The starting design is a 94-residue minibinder that lays two helices against a bacterial nitroreductase.

Target sequence: MIDVVAKTYRNTLIRRVGNIVIGGAVKLGVAPSYYVLLTILGRRSGVERTIPIRLMKHEGQEWFVAPYGPRDWVLNARAAGVAVVRRGRRSRQVRLVEVSAPVAAPVLAAYARKEPVTRPFFDARVGDPVSAFEAEAARHPVFRVEN

Starting design: HIMTEEEKEARLKRLKELKIAVKILIKAFKFLVKLYKELVKDTKKEIKESKGDKKELKIALFEHQSFVLEYKSFVEYHKEIYKFIVKEIKELEQ

Here is the predicted structure of the unmutated complex.
């Protein structure tokens, strides 16, 4: 339907504007320290895609979480397996390893605690057993960042 | 460390440039809050008027609401950065 296509385009455009603004803040060094720029090769276009994203530190490891489920960056990460992470003027090439539900579960529990705005996308509540987060881990892809 | 006059002048120039950039960022984040509030409003209306399955619309609503809160947090964060920059400029100009 024309209405659905127009609304999808509008929503995509607004999302892109938001990513540009956050990306500008990261490049200027004035974004929160946990925000980085993640660059991944587009799986269909072959063109690099850059998004701002939280780099979460948990149990001595670094993680990217997709609380809203598999979006374009998740699909590109699965296909490419590698990415560039930039913080300020420094960048590094990393491997992105999608983890199994048992490994993802404690990361998701920590993520929900640290990101209150994402809590409505989880069935589990902060403080629930890790097994509750494991049950829905497929809906929230988790990648371990490996150097 | 005691700053030279040249170091003080360079820091002031950088702080004044950053002050402008952060002010622009605050305005841009406030605009994004407004845009996502409109998306929330539109999506709520679509849910009320929907005759079919509302699952996808409810998922979109939660996503839009999450972005409202996220961009509000960026507004508040950068307001604090702005206050810090203003304070540093005043201290250097004393």
């Amino acid at each position: 339907m024309i209405d659905v296509v127009a609304k999808t385009y509008r929503n995509t455009l607004i999302r892109r504007v938001g990513n540009i603004v956050i990306g500008g803040a990261v490049k200027l060094g004035v974004a929160p320290s946990y925000y980085v720029l993640l660059t991944i090769l587009g799986r269909r276009s072959g063109v690099e895609r850059t998004i701002p994203i939280r780099l979460m530190k948990h149990e001595g490891q670094e993680w990217f979480v997709a609380p809203y489920g598999p979006r374009d960056w998740v699909l590109n990460a699965r296909a490419a397996g590698v990415a560039v992470v930039r913080r300020g003027r420094r960048s590094r090439q990393v491997r992105l390893v999608e983890v199994s539900a048992p490994v993802a579960a404690p990361v998701l529990a920590a993520y929900a605690r640290k990101e209150p705005v994402t809590r409505p996308f989880f069935d589990a509540r902060v403080g629930d057993p890790v097994s509750a987060f494991e049950a829905e881990a497929a809906r929230h892809p988790v990648f371990r960042v490996e150097n | 460390h005691i700053m030279t006059e040249e170091e003080k002048e360079a820091r002031l120039k950088r702080l004044k440039e950053l002050k402008i950039a952060v002010k622009i960022l605050i305005k841009a984040f406030k605009f994004l809050v407004k845009l996502y509030k409109e998306l929330v409003k539109d999506t709520k209306k679509e849910i009320k008027e929907s005759k079919g399955d509302k699952k996808e619309l409810k998922i979109a609503l939660f996503e839009h609401q999450s972005f409202v809160l996220e961009y509000k947090s960026f507004v508040e964060y950068h307001k604090e950065i702005y206050k810090f920059i203003v304070k540093e400029i005043k201290e250097l100009e004393q």

The binder's first helix follows a target helix, meeting Lys7 and Arg10 with acidic side chains and Ile14, Val21 and Ala25 with hydrophobic ones. Its second helix runs from the target's Phe121 past Tyr35 to the loop at Val30, Ala31 and Pro32. Every structure and binding effect described here is computed rather than measured. Each round makes substitutions in the baseline, the best binder so far, and is compared with it.

Round 1 tries F29Y+E70D, which ranks far worse. In the baseline, binder Phe29 lies against target Val21 and Ile22, and binder Glu70 hydrogen-bonds to target Tyr35. The variant cannot be placed reliably. A hydroxyl on a greasy patch or a shortened acid could be responsible.

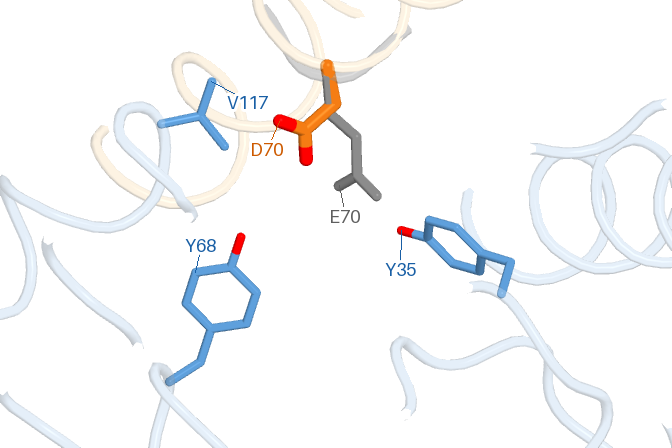
E70D overlaid on the baseline pose near target Tyr35, Tyr68 and Val117, with the old side chain gray, the new one orange and target residues blue. Each close-up shows one of several predicted models, with close polar atoms joined by dashes; only those that persist from model to model count as bonds in the text.

With E46R+F67Y in round 2, predicted affinity falls sharply and the binding pose becomes uncertain. Binder Glu46 had a salt bridge to target Lys7, and binder Phe67 rested against target Arg15. Arginine facing lysine would replace attraction with repulsion, though this pair cannot isolate that effect.

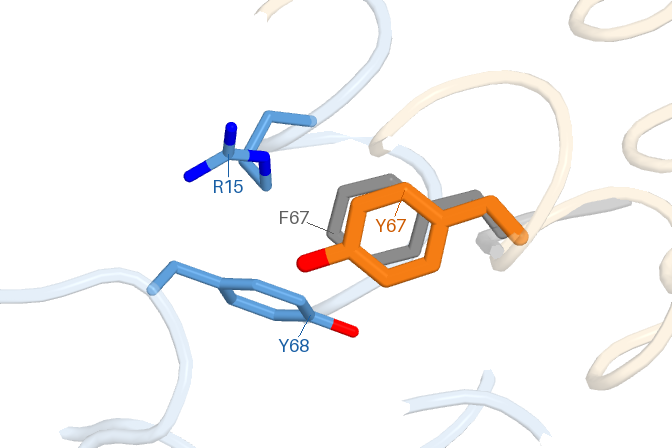
F67Y overlaid on the baseline pose near target Arg15 and Tyr68.

Round 3, F29M+Y71W, scores far below the baseline. Binder Met29 finds no lasting contact where phenylalanine covered target Val21 and Ile22. Binder Trp71 keeps target Ile22 but lacks the tyrosine's contact with Gly18. Thinner coverage of the target helix probably explains the loss.

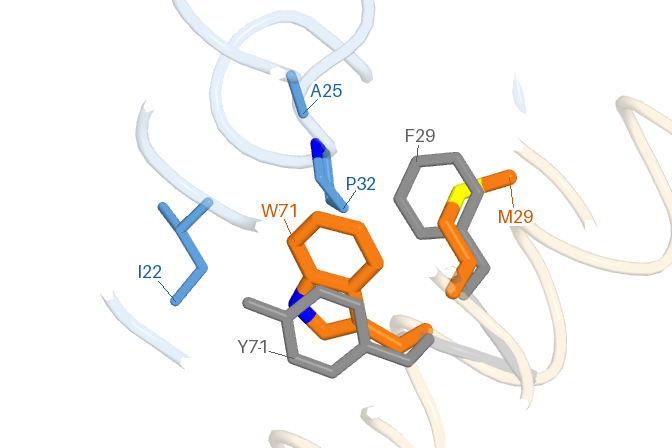
F29M+Y71W near target Ile22, Ala25 and Pro32, with the old binder overlaid on the new pose.

In round 4, L18F alone is expected to hurt badly. Binder Leu18 touched target Val30, and the variant has no dependable pose. A rigid ring may fit this edge of the site less easily than leucine.

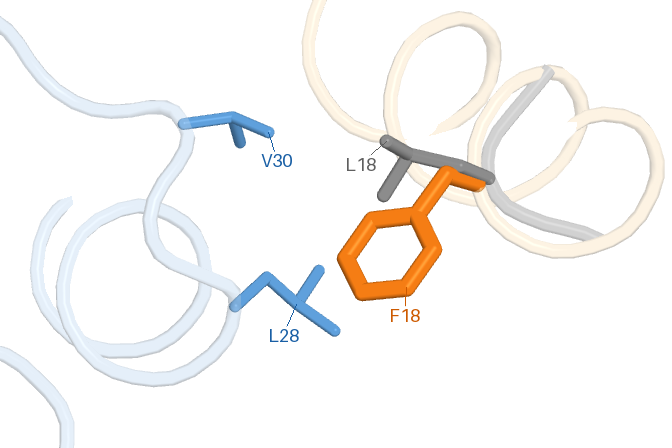
L18F overlaid on the baseline pose near target Leu28 and Val30.

Round 5 brings I59M+H78W, and the modelled interface deteriorates severely, leaving no credible placement. Binder Ile59 only grazed target Phe121, whereas binder His78 lay against target Val30 and hydrogen-bonded to its backbone. Crowding that loop with tryptophan is a plausible but untested cause.

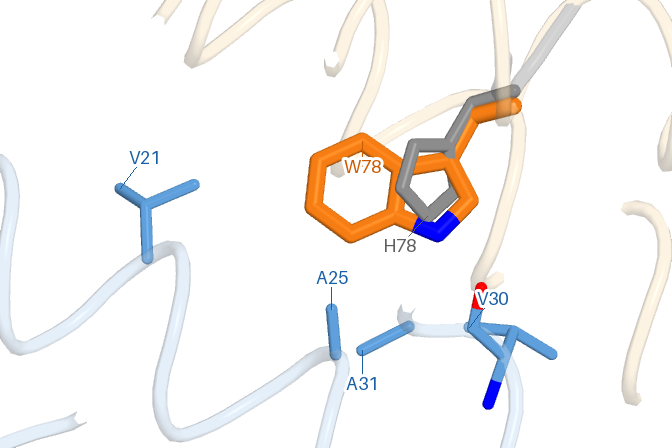
H78W overlaid on the baseline pose near target Val21, Ala25, Val30 and Ala31.

F29W+E70Q, in round 6, ranks about level with the baseline and is not kept. Binder Trp29 still covers target Val21 and Ile22, and binder Gln70 preserves the hydrogen bond to target Tyr35, which evidently needs no negative charge. Binder Tyr71, however, loses target Gly18 and Ile22, perhaps displaced by the larger ring.

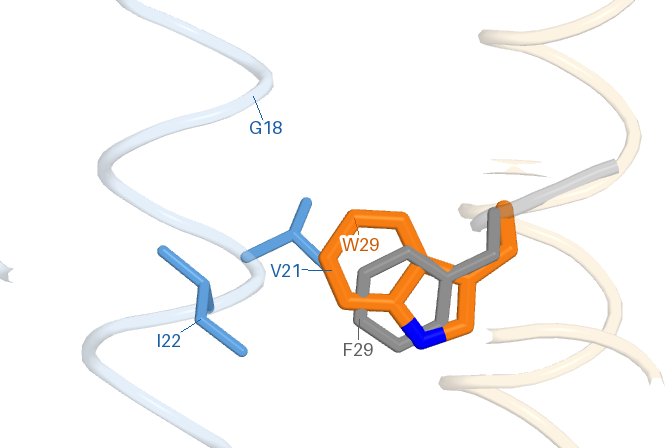
F29W beside target Gly18, Val21 and Ile22.

Round 7 tests A28T, and predicted affinity falls steeply. Binder Ala28 sat against target Val21, while the threonine variant yields no trustworthy pose. The helices probably approach too closely here for a branched, polar side chain.

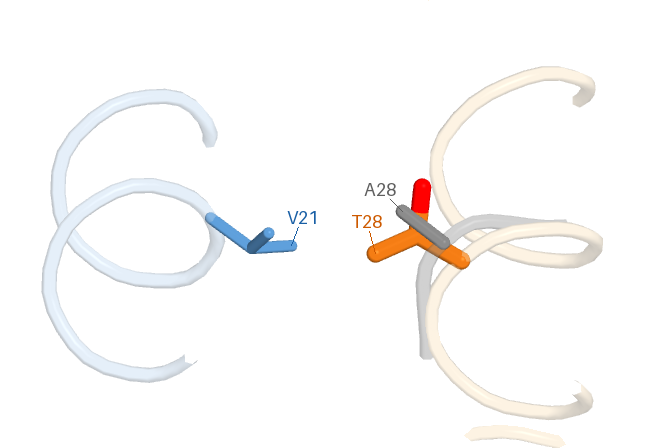
A28T overlaid on the baseline pose near target Val21.

In round 8, L39F+F67I ranks much worse. Binder Leu39 nestled among target Arg10, Asn11 and Ile14, and binder Phe67 lay along target Arg15. With the new pose unresolved, either added bulk at 39 or the lost ring at 67 could be to blame.

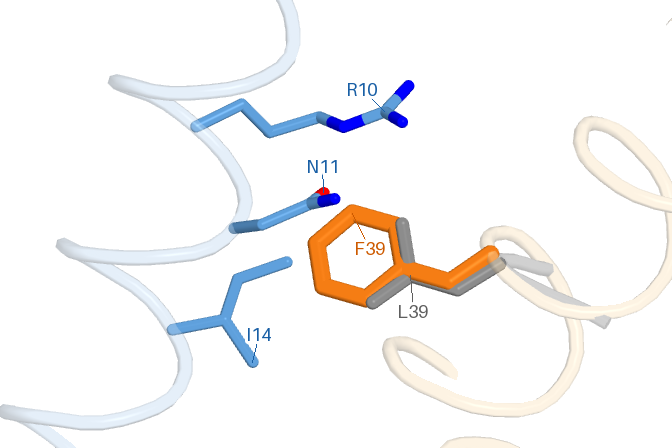
L39F overlaid on the baseline pose near target Arg10, Asn11 and Ile14.

A21R scores far below the baseline in round 9. Binder Ala21 only brushed target Leu28, yet the variant cannot be positioned with confidence. So slight a contact explains little, although a long, charged side chain may be unwelcome beside this hydrophobic surface.

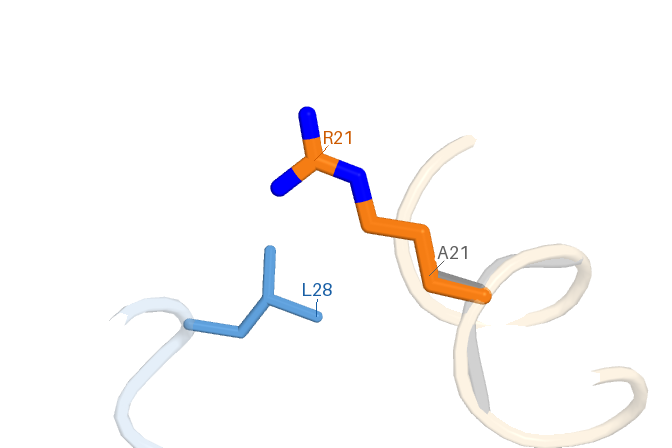
A21R overlaid on the baseline pose near target Leu28.

Round 10, A21R+L32R, is also expected to hurt greatly and gives no settled pose. Binder Leu32 fitted against target Val17, Gly18 and Val21, a patch with nothing to offset a charge. Since A21R already does so poorly alone, the cost of L32R is unknown.

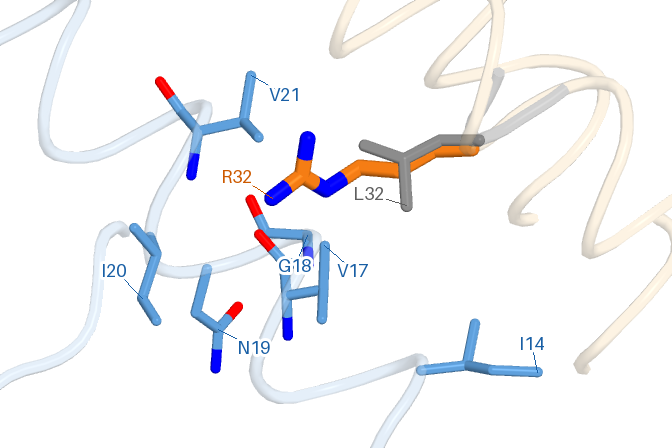
L32R overlaid on the baseline pose near target Ile14, Val17, Gly18 and Val21.

With E70R+Y77H in round 11, the modelled interface improves, and both substitutions enter the baseline. Binder His77 retains the tyrosine's contacts with target Ala31 and Pro32 and adds a hydrogen bond to the Val30 backbone. Binder Arg70 gives up the glutamate's hydrogen bond to target Tyr35, only skimming that residue and Tyr68 in this model. The new backbone bond is an appealing explanation, but the credit cannot be divided.

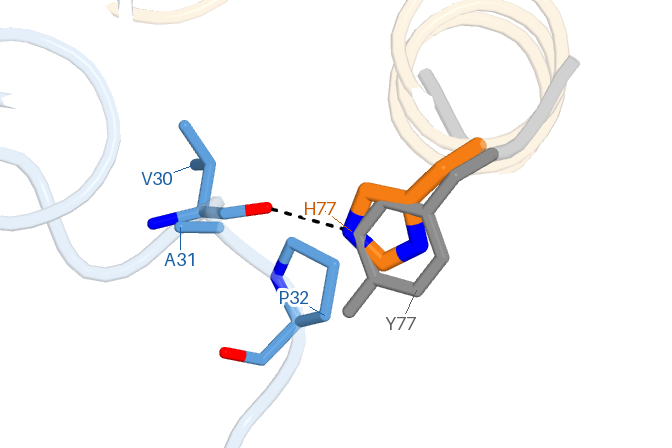
Y77H beside target Val30, Ala31 and Pro32.

Round 12 introduces I59F+I81V, which ranks better and is carried forward. Binder Ile59 had no consistent target contact, while Phe59 reaches target Phe121. Binder Val81 touches target Val30 just as isoleucine did. The added aromatic contact may drive the gain, though neither substitution is tested alone.

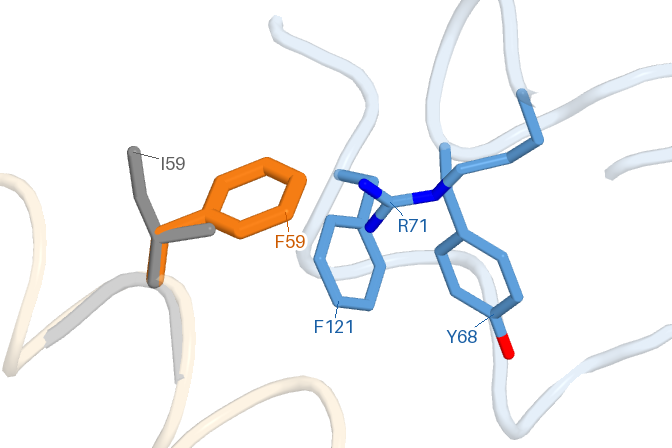
I59F beside target Tyr68, Arg71 and Phe121.

Predicted affinity falls with H77I in round 13. Binder Ile77 keeps target Pro32 but loses Ala31 and the hydrogen bond to the Val30 backbone, which its side chain cannot make. This supports the idea that the loop rewards a ring able to donate a hydrogen bond.

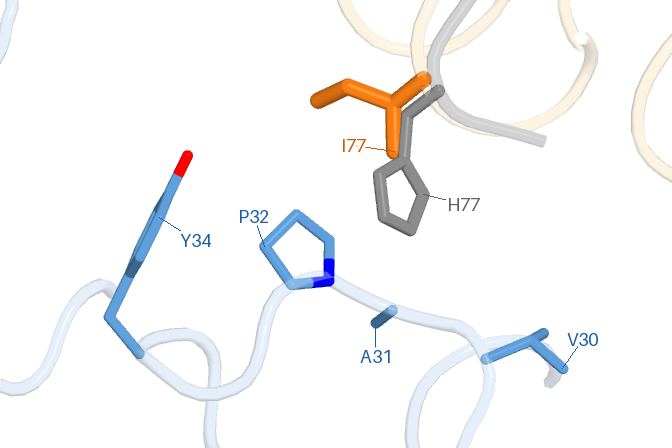
H77I beside target Val30, Ala31, Pro32 and Tyr34.

Round 14, A21E+D42W, ranks far worse. Binder Glu21 makes fuller contact with target Leu28 than alanine did, but brings a charge to a nonpolar neighbour. Binder Trp42 leans on target Lys7, replacing the aspartate's salt bridge to Arg10. Binder Leu39, Phe62 and Ser66 also lose contacts with target Arg10, Phe121 and Tyr68 respectively, suggesting a disturbance along the whole interface.

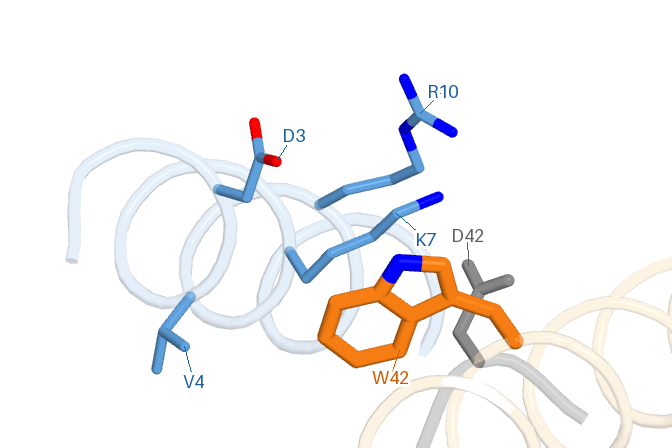
D42W beside target Asp3, Val4, Lys7 and Arg10.

F62L scores above the baseline in round 15 and is adopted. Binder Leu62 touches target Phe121 as the phenylalanine did, while binder Ser66 loses its contact with target Val117. These contacts do not explain the gain. Possibly leucine fits more easily now that binder Phe59 shares the same target ring.

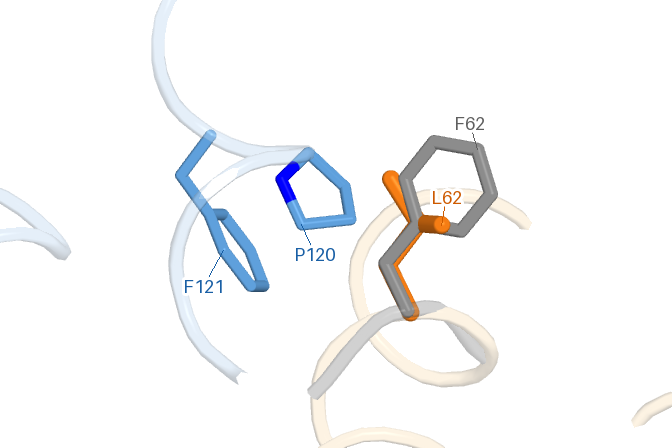
F62L beside target Pro120 and Phe121.

In round 16, Y71K makes the modelled interface deteriorate drastically. Binder Tyr71 covered target Gly18 and Ile22, and the lysine variant has no reliable pose. Glycine leaves room on a helix surface that a flat ring can fill, which a flexible, charged chain probably cannot do.

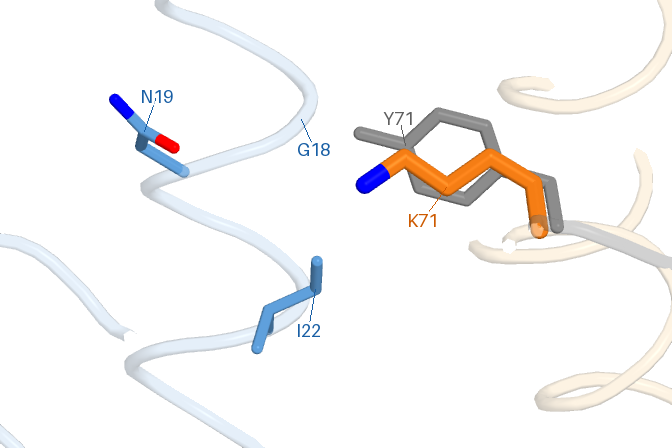
Y71K beside target Gly18, Asn19 and Ile22.

Round 17 tries F67Y alone, and predicted affinity is essentially unchanged, so the baseline stands. Binder Tyr67 touches target Arg15 more lightly than phenylalanine did and just reaches Tyr68. This tolerance points toward E46R as the trouble in round 2, although the baseline has since changed.

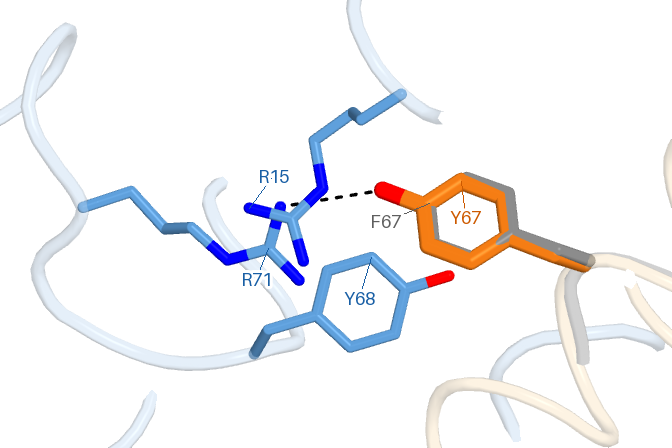
F67Y beside target Arg15, Tyr68 and Arg71.

L18F+F67D ranks worse in round 18. Binder Leu18 now rests against target Leu28, which Phe18 scarcely reaches. Binder Asp67 replaces the ring's contact with target Arg15 with a salt bridge, and binder Ser66 trades a hydrogen bond to target Tyr68 for one to the Val117 backbone. Binder Leu39 loses target Arg10, and binder Arg70 loses a hydrogen bond to target Tyr35 that the baseline has by now regained. Because L18F hurt on its own earlier, the loss cannot be pinned on the aspartate.

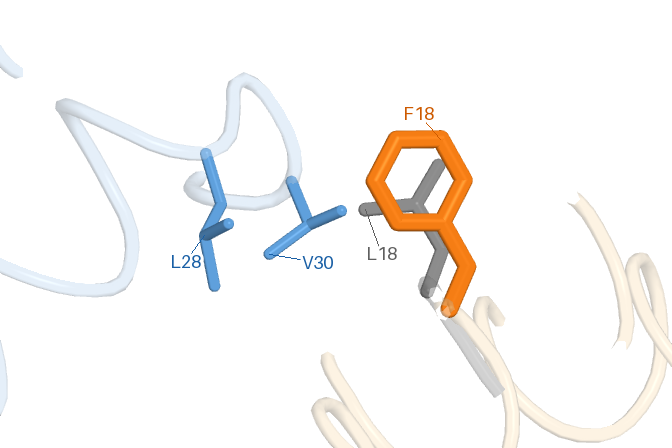
L18F beside target Leu28 and Val30.

The best design is the round 15 baseline, carrying I59F+F62L+E70R+Y77H+I81V. It ranks far better than the start, and its interface is predicted with confidence.

Final design: HIMTEEEKEARLKRLKELKIAVKILIKAFKFLVKLYKELVKDTKKEIKESKGDKKELKFALLEHQSFVLRYKSFVEHHKEVYKFIVKEIKELEQ

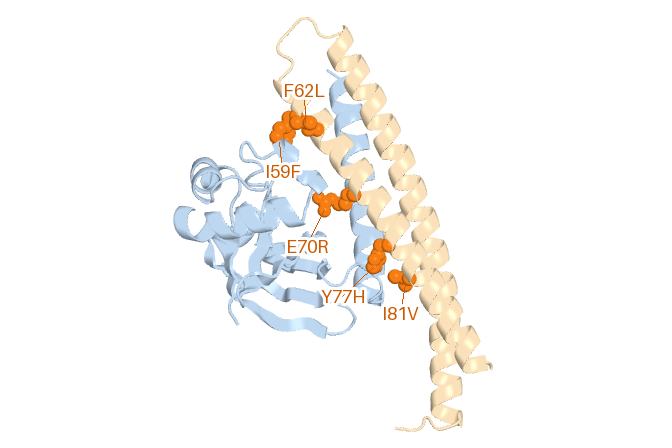
The whole final complex, with the target pale blue, the binder pale orange and side chains that differ from the start as orange spheres.

Against this target, the predictions favor a close hydrophobic fit along the helix from Ile14 to Ala25. The binder supplies it with Leu25, Leu32, Leu35, Tyr36 and Leu39, a small Ala28, and rings at 29, 71 and 74. At one end, they favor keeping binder Asp42 and Glu46 opposite target Arg10 and Lys7, though both were only changed in pairs.

Around the target's Val30 loop, the favored design has histidines at 77 and 78 bonding to the backbone, with aliphatic residues at 18, 22 and 81 nearby. Target Phe121 is best served by binder Phe59 together with Leu62. Between these patches, binder Arg70 bonds to target Tyr35 and pairs with Glu115, binder Glu63 pairs with target Arg71, and binder position 67 accepts phenylalanine or tyrosine beside target Arg15.

The clearest substitutions to avoid, each predicted to hurt on its own, are phenylalanine at binder position 18, arginine at 21, threonine at 28, lysine at 71 and isoleucine at 77.